# Mutations in an antibody Fv designed against a REM-1 domain

The target was the REM-1 domain of a protein kinase C-like protein from *Cochliobolus heterostrophus*.

Target sequence: KYDTPHLGPRIQLMLTQLEFKLSVEKQYKDGIEKMVRLYQMEGDRKSKQDAEAKRIESNQKIQLLKHSLKRYEDLHVD

Starting heavy and light chains, each numbered sequentially: VH: QVQLVQSGAEVKKPGASVKVSCKGSGYTFTSSEIHWVRQAPGQRLEWIGEIDLLIRKIKYNQKFKGRVTLTVDISASTAYMELSSLRSEDTAVYYCARESWTGGLDIWGQGTLVTVSS VL: DVVMTQSPLSLPVTPGEPASISCRSSQSLFEPGTPDQFNWYLQKPGQSPQLLIYGISNRFSGVPDRFSGSGSGTDFTLKISRVEAEDVGVYYCMQSLHLPYTFGQGTKVEIK

Backbone model:
Amino acid sequence: KYDTPHLGPRIQLMLTQLEFKLSVEKQYKDGIEKMVRLYQMEGDRKSKQDAEAKRIESNQKIQLLKHSLKRYEDLHVD
Amino acid sequence: QVQLVQSGAEVKKPGASVKVSCKGSGYTFTSSEIHWVRQAPGQRLEWIGEIDLLIRKIKYNQKFKGRVTLTVDISASTAYMELSSLRSEDTAVYYCARESWTGGLDIWGQGTLVTVSS
Amino acid sequence: DVVMTQSPLSLPVTPGEPASISCRSSQSLFEPGTPDQFNWYLQKPGQSPQLLIYGISNRFSGVPDRFSGSGSGTDFTLKISRVEAEDVGVYYCMQSLHLPYTFGQGTKVEIK
């Protein structure tokens, strides 16, 4: 009654897309972390502040992507 | 149900190595980081490291520098922690745990007792 | 390493009475715009740790509302409004902002 077979493939597609987006954002965050350390070492306070703002945005995106993954995982019935 | 199931207890001599397994089920294994944490008898929890399965990035507690290796077999949904050059002070229960979207460790394995004695 | 210091280390309680556990970090755990990286865990006798509170004050799924967390910067508190027998165990705070991630010493809560 709650089993809709065509929804399984759509849910799996969304899980795959969310995993990909999460991977990309995590790699972007890793680059931002390296930039923050570089600007700190160089004493470039403005560039460090700009990189830290990007880190904040990236952390928020990562948390949202992880939460979306959890919601779709809860819908994926095997 | 979401769970992490670890390999059984190990008894080792000083200088040996141990490899503890942690099998995940009930969730998309690659989407969550796996952490390793140990607890010596009567002591606090101690973080060993984490592996991010999605980007294949590993972070280690430098205290274990050179002695610990974290690996994964994605096809088996299993993470491993290998600790080498064992000493008596490495006697502890070793846990694996997954990181949730909250940033907290929401699912823990049952623990694996590793006893190092001569 | 960030040192996490809990107080008290032993906390005998009478069922039905409140309990309060303090955790202090040697460095600030505040970072603007970043989710708070401070959590509380309970380890009941003979069990693995379980997540109680994440992000300083958010109860994890299934955690009774008698548990509450608060704090900021370097000072954090876990409160149990009315202790029940099932709440016995060792409570740990944990920071996951600065590598290596670190736990407090634990606070053993037991029925007196």

All structures and outcomes below were computed rather than measured, and real binding may differ.

## Trial 1: heavy I55H/S100E, light G33V

Heavy I55 lay against target S23, K26 and Q27, heavy S100 grazed K66, and light G33 grazed I56 and Q60. The predicted interaction suffered relative to the starting baseline. Heavy H55 kept only the K26 contact and heavy E100 found no stable partner, which probably outweighed light V33 settling against Q60.

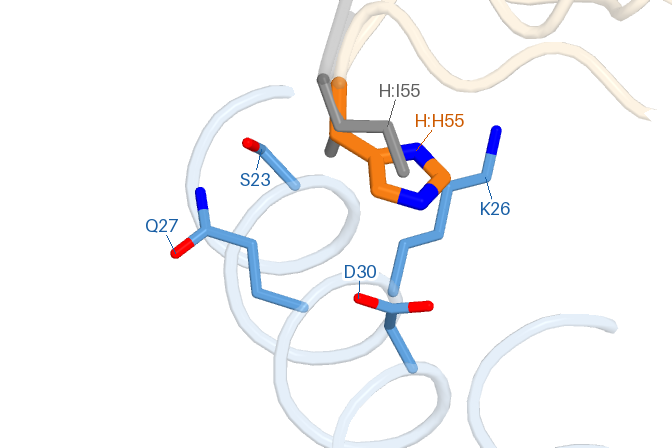
Heavy I55H with target S23, K26, Q27 and D30 (old side chain gray, new orange, target blue). Dashes in these pictures mark polar contacts in a single prediction; only those that persist from model to model count as bonds in the text.

## Trial 2: heavy D52N/L54I/W101Y

Heavy D52 formed a salt bridge with target K26, heavy L54 covered L22, S23 and K26, and heavy W101 rested on Q63, K66, H67 and K70. Versus the baseline, the variant was predicted to be much the weaker binder. It could not be placed reliably on the target. Losing the charge facing K26 may have contributed, but no mutation was isolated.

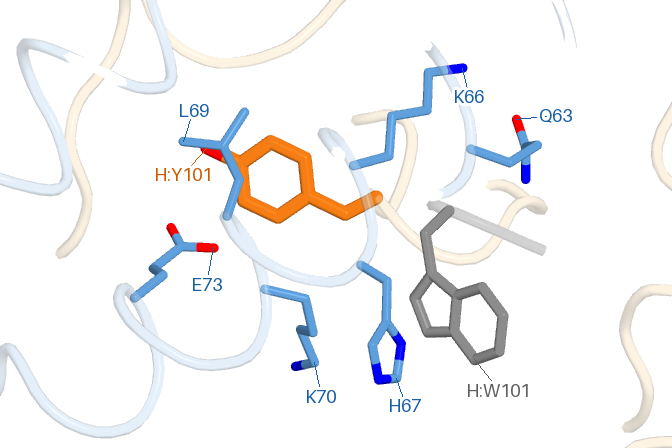
Heavy W101Y with target Q63, K66, H67 and K70.

## Trial 3: heavy T28N

Heavy T28 made hydrogen bonds to target E73, including through the backbone. The mutation made for an essentially unchanged binder in the prediction. Heavy N28 still touched E73 and now hydrogen-bonded to E19, apparently an even exchange.

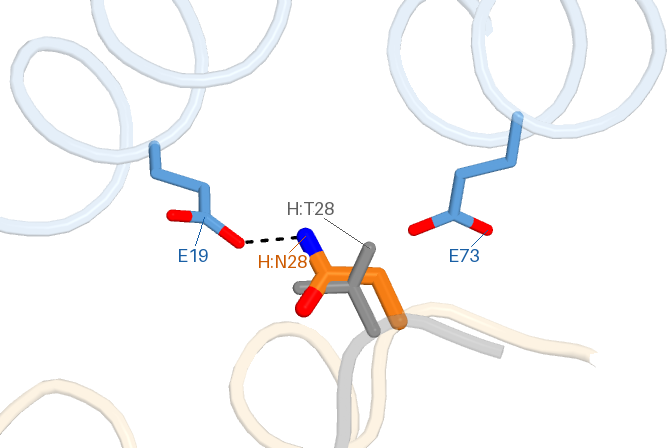
Heavy T28N with target E19 and E73.

## Trial 4: heavy T28Y/T30N/W101Q

Heavy T28 and T30 hydrogen-bonded to target E73 and E19, respectively, and heavy W101 lay along the helix around K66. With these mutations, the modelled hold was about the same. Heavy Y28 reached Q12 and L15, and heavy Q101 hydrogen-bonded to E73. These gains may have balanced the lost E19 hydrogen bond and K66 salt bridges.

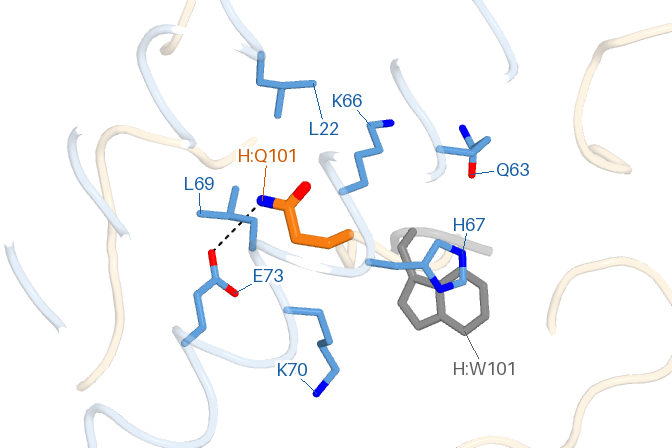
Heavy W101Q with target K66, L69, K70 and E73.

## Trial 5: heavy L54D/E99W, light G33S

Heavy L54 contacted target L22, S23 and K26, heavy E99 paired with K66, and light G33 skimmed I56 and Q60. If tested, the variant was expected to finish far behind the baseline. No dependable pose emerged. Placing a charge beside hydrophobic L22 and trading a salt bridge for bulk were both plausible causes.

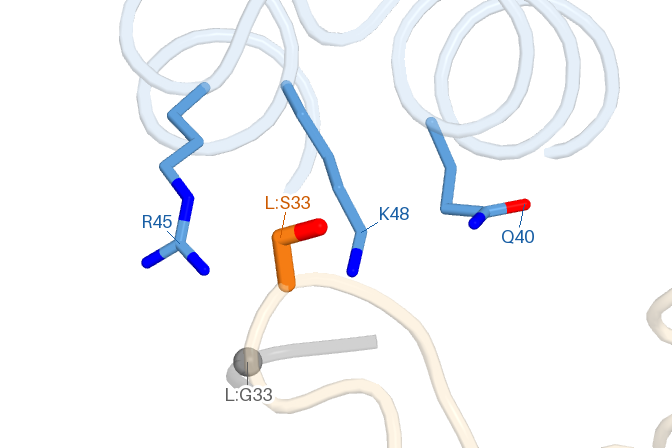
Light G33S with target Q40, R45 and K48, the old binder superposed on the new pose.

## Trial 6: heavy S31F/D52E/K57N

Heavy S31 hydrogen-bonded to target E73, while heavy D52 and K57 formed salt bridges with target K26 and D30. The modelled interaction probably suffered. Heavy E52 kept its bridge, but heavy N57 offered D30 only a hydrogen bond, and heavy F31 lay on E19 and L69 without one. Poorer pairing with the target's acids was a possible reason.

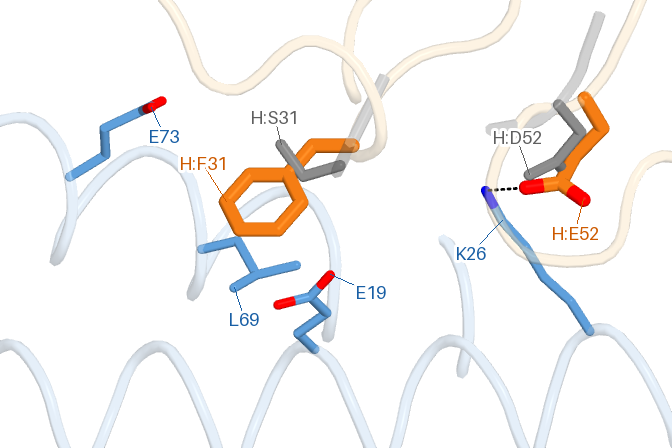
Heavy S31F/D52E with target E19, K26, L69 and E73.

## Trial 7: heavy S100N, light G33F/T34I

The original contacts were marginal: heavy S100 with target K66, light G33 with I56 and Q60, and light T34 with I56 and N59. The variant was predicted to bind more weakly than the baseline. Light F33 met E52 and I56, and light I34 met R55. However, light E31 now sat near target E52, suggesting repulsion, and heavy I55 lost K26.

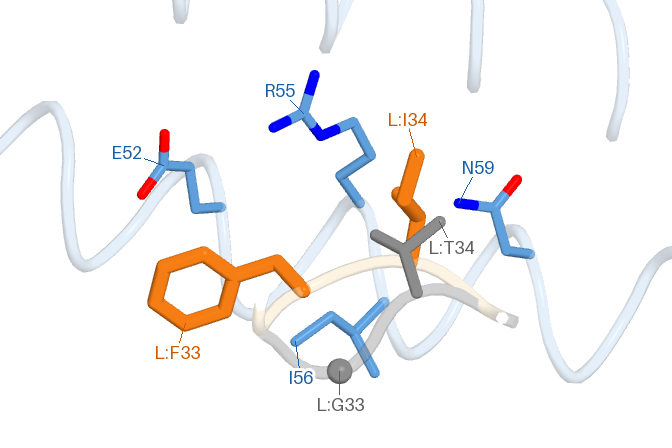
Light G33F/T34I with target E52, R55, I56 and N59, the old binder superposed on the new pose.

## Trial 8: heavy T30E/D52M, light G33F

Heavy T30 hydrogen-bonded to target E19, heavy D52 paired with K26, and light G33 brushed I56 and Q60. The mutations made for a worse predicted binder. The Fv docked differently, with heavy E30 at target Y72, heavy M52 at E57 and K61, and light F33 at G31, K34 and L38. The altered charges may have disfavored the original site.

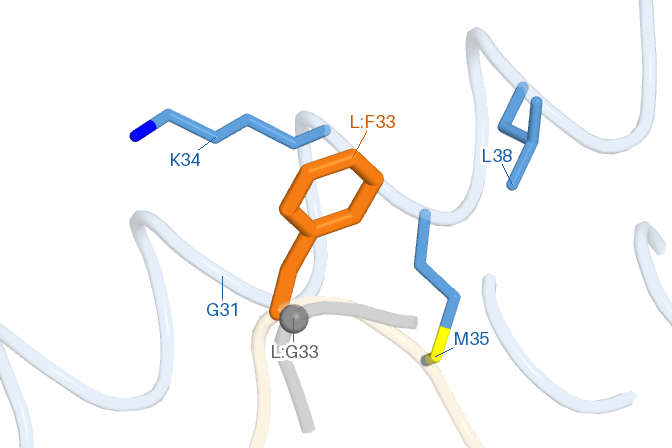
Light G33F with target G31, K34 and L38, the old binder superposed on the new pose.

## Trial 9: heavy D52Y/W101Y, light P32Y

Heavy D52 bridged to target K26, heavy W101 spanned Q63 to K70, and light P32 scarcely reached I56. The computed hold loosened greatly. The pose was too uncertain to interpret, although, as in trial 2, the changes included heavy W101Y and loss of an acid facing K26.

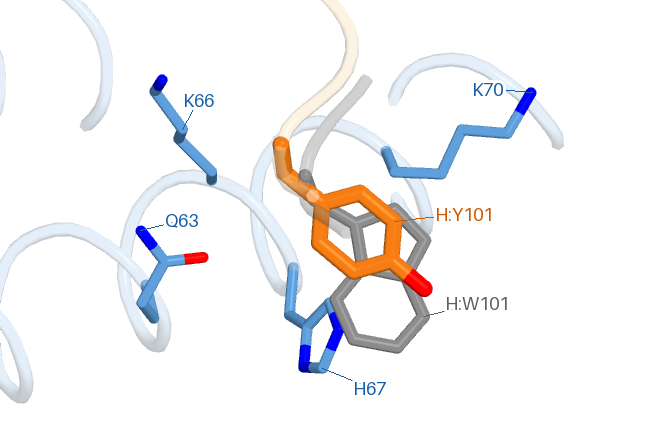
Heavy W101Y with target Q63, K66, H67 and K70.

## Trial 10: heavy S31R, light E31R/P35E

Heavy S31 hydrogen-bonded to target E73, light E31 paired with R55, and light P35 grazed N59 and Q63. The variant was expected to come out far ahead, and it became the baseline. Heavy R31 formed salt bridges with E19 and E73, and light R31 did so with target E33 and E52 despite lying against positively charged R55. Light E35 hydrogen-bonded to N59 and contacted Q63. Arginine's long, positive side chain can span neighboring acids, which likely helped, though individual contributions were not separated.

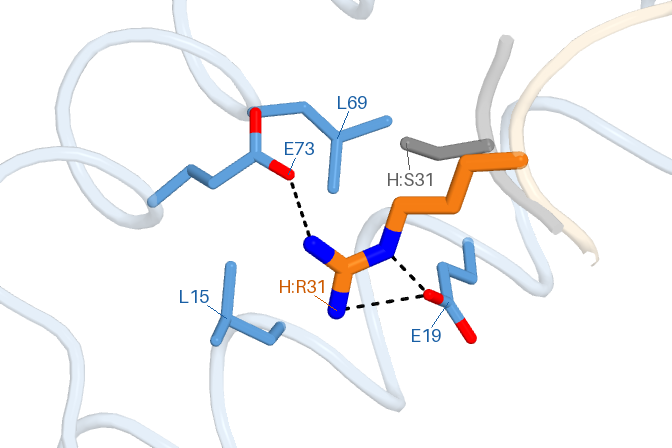
Heavy S31R with target L15, E19, L69 and E73.

## Trial 11: heavy T28K, light R31I/E35D

Heavy T28 now only skimmed target E19 and E73, light R31 bridged E33 and E52, and light E35 engaged N59 and Q63. The predicted interaction suffered badly. The pose shifted, leaving light I31 on I56 and light D35 on Q63. A new salt bridge from heavy K28 to E19 apparently could not offset the light chain's lost polar contacts.

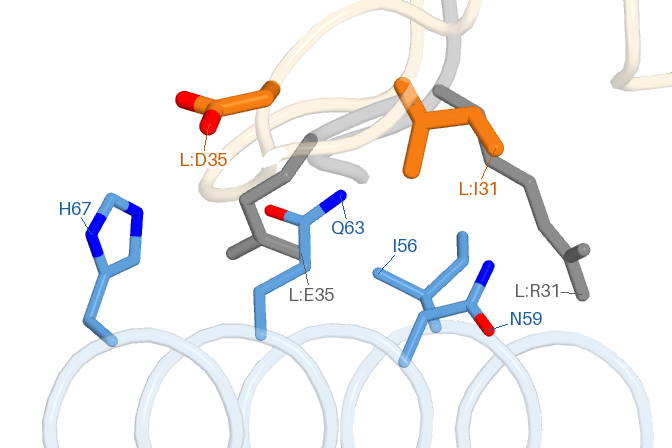
Light R31I/E35D with target I56, N59 and Q63, the old binder superposed on the new pose.

## Trial 12: heavy R31H, light P32V/T34E

Heavy R31 bridged target E19 and E73, light P32 made a backbone hydrogen bond to R55, and light T34 brushed R55. Versus the baseline, this was the weaker predicted binder. Heavy H31 replaced the salt bridges with hydrogen bonds. Light E34 paired with K29 and R55 but approached target E33, while light E35 lost its contacts. Changes in either chain could have explained the decline.

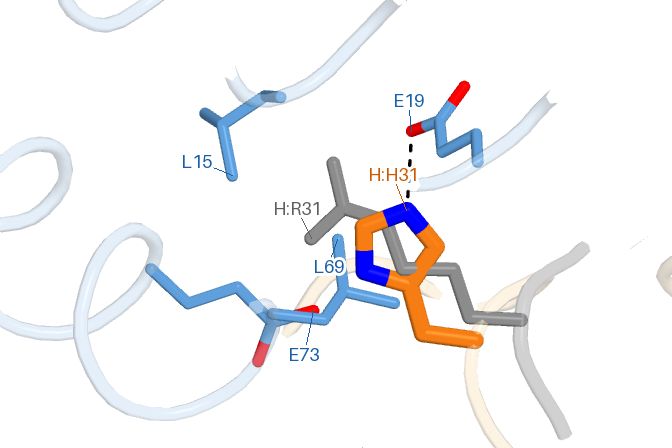
Heavy R31H with target L15, E19, L69 and E73.

## Trial 13: heavy W101L, light R31L/E35D

Heavy W101 rested on target K66 and K70, light R31 paired with E33 and E52, and light E35 met N59 and Q63. The mutations made for a roughly equivalent modelled binder. In a shifted pose, heavy L101 also reached L69 and E73, and light L31 lay on I56 and N59. Broader packing may have compensated for the lost salt bridges.

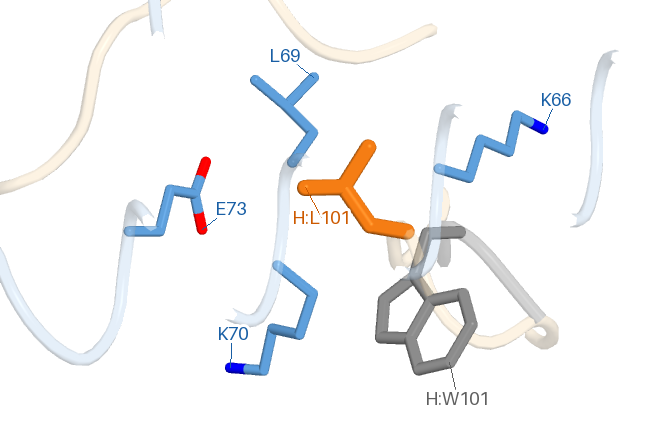
Heavy W101L with target K66, L69, K70 and E73.

## Trial 14: heavy T28R/R31S, light R31L

Heavy T28 grazed target E19 and E73, heavy R31 bridged them, and light R31 bridged E33 and E52. With these mutations, the predicted hold loosened. The pose shifted, heavy R28 paired with E19, heavy S31 hydrogen-bonded to it, and light L31 made little contact. The added arginine seemed an incomplete substitute for those removed.

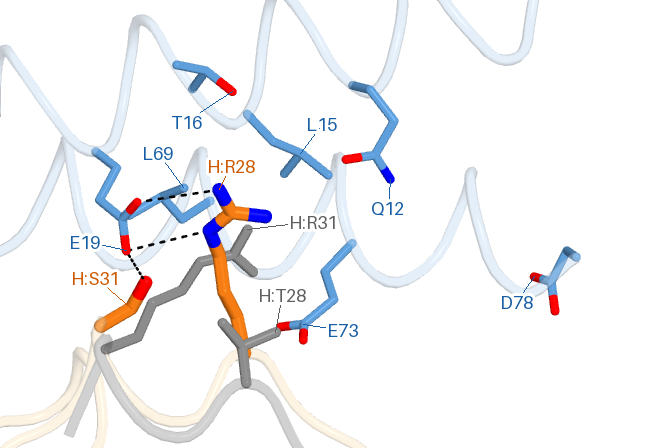
Heavy T28R/R31S with target L15, E19, L69 and E73.

## Trial 15: heavy S100G, light R31L/E35N

Heavy S100 had no persistent partner, whereas light R31 engaged target E33, E52 and R55, and light E35 engaged N59 and Q63. If tested, the variant was expected to fall behind the baseline. The Fv shifted, light L31 touched I56, and light N35 disengaged. Unlike in trial 13, heavy position 101 added no packing to offset the losses, which may explain the difference.

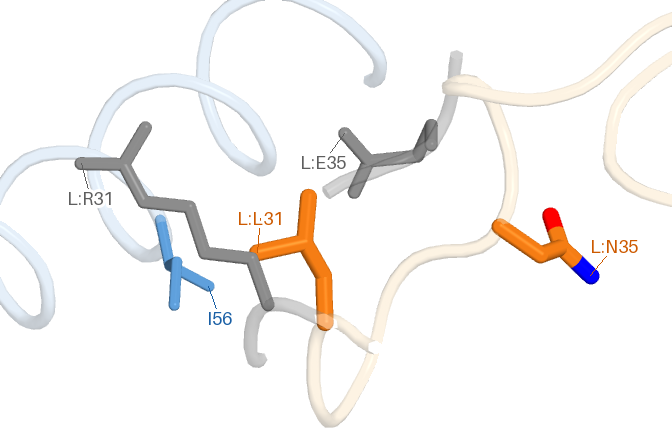
Light R31L/E35N with target I56, the old binder superposed on the new pose.

## Trial 16: heavy R31H/D52Y, light T34E

Heavy R31 paired with target E19 and E73, heavy D52 paired with K26, and light T34 skimmed R55. The computed interaction suffered severely. No trustworthy pose remained, plausibly because salt bridges from both heavy positions were removed together.

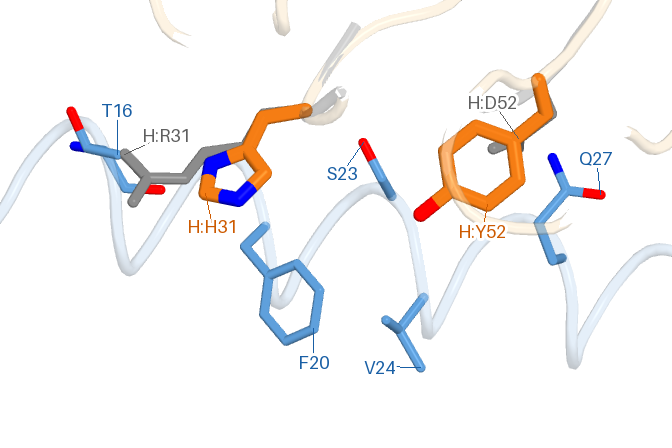
Heavy R31H/D52Y with target F20, S23 and Q27, the old binder superposed on the new pose.

## Trial 17: heavy T28R/W101Y, light F60A

Heavy T28 brushed target E19 and E73, heavy W101 lay on K66 and K70, and light F60 made no lasting contact. The variant was predicted to be the stronger binder and became the baseline. Heavy Y101 kept both lysine contacts, extended to L69 and hydrogen-bonded to E73, while heavy T30 regained its bond to E19. Neither heavy R28 nor light A60 consistently touched the target. Tyrosine's combination of ring and hydroxyl offered a plausible explanation, but it was never tested alone.

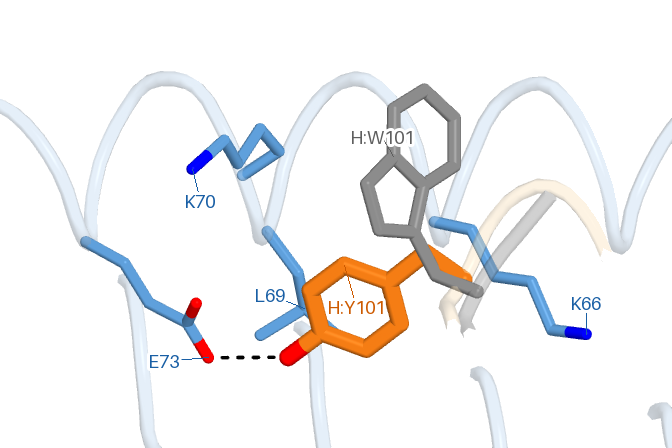
Heavy W101Y with target K66, L69, K70 and E73.

## Trial 18: heavy S32H

Heavy S32 had no stable contact with the target. The mutation made for a slightly better predicted binder and was retained. Heavy H32 had none either, so contacts did not explain the gain.

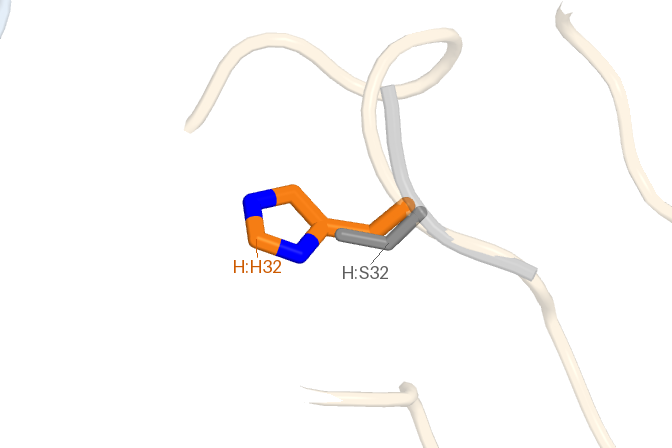
Heavy S32H, with no target residue near enough to draw.

## Retained mutations: heavy T28R/S31R/S32H/W101Y, light E31R/P35E/F60A

The best design combined trials 10, 17 and 18. Its interface was confidently modelled, and its predicted binding far exceeded that of the starting Fv.

Final sequences: VH: QVQLVQSGAEVKKPGASVKVSCKGSGYRFTRHEIHWVRQAPGQRLEWIGEIDLLIRKIKYNQKFKGRVTLTVDISASTAYMELSSLRSEDTAVYYCARESYTGGLDIWGQGTLVTVSS VL: DVVMTQSPLSLPVTPGEPASISCRSSQSLFRPGTEDQFNWYLQKPGQSPQLLIYGISNRASGVPDRFSGSGSGTDFTLKISRVEAEDVGVYYCMQSLHLPYTFGQGTKVEIK

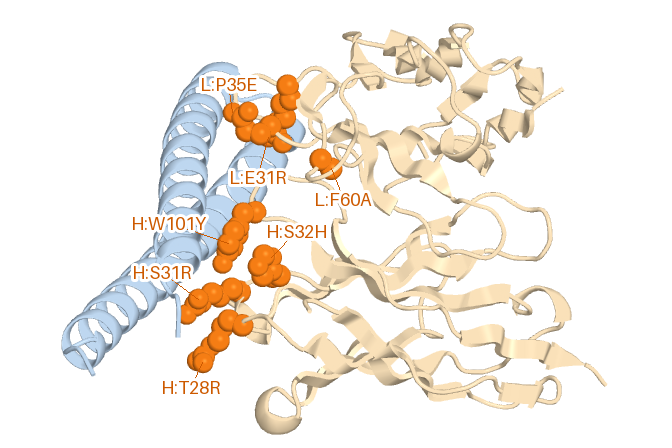
The final complex, with the target pale blue, the binder pale orange and side chains differing from the start as orange spheres.

The predictions favored charge matching across this helical surface. Arginine suited heavy 31, facing target E19 and E73, and light 31, facing target E33 and E52. Acidic heavy E33 and D52 met target K26, and basic heavy K57 met D30. Aliphatic heavy L54 and I55 covered the helix around target S23, while tyrosine at heavy 101 combined packing on K66, L69 and K70 with a hydrogen bond to E73. Heavy T30, light E35 and backbone hydrogen bonds at light P32 and G33 completed the interface.

The predictions disfavored variants that replaced heavy D52, enlarged light G33, altered heavy L54 or I55, or removed either arginine at position 31, although loss of light R31 was tolerated in the variant carrying heavy W101L. Because these mutations always came in combinations, the cautions remain inferences.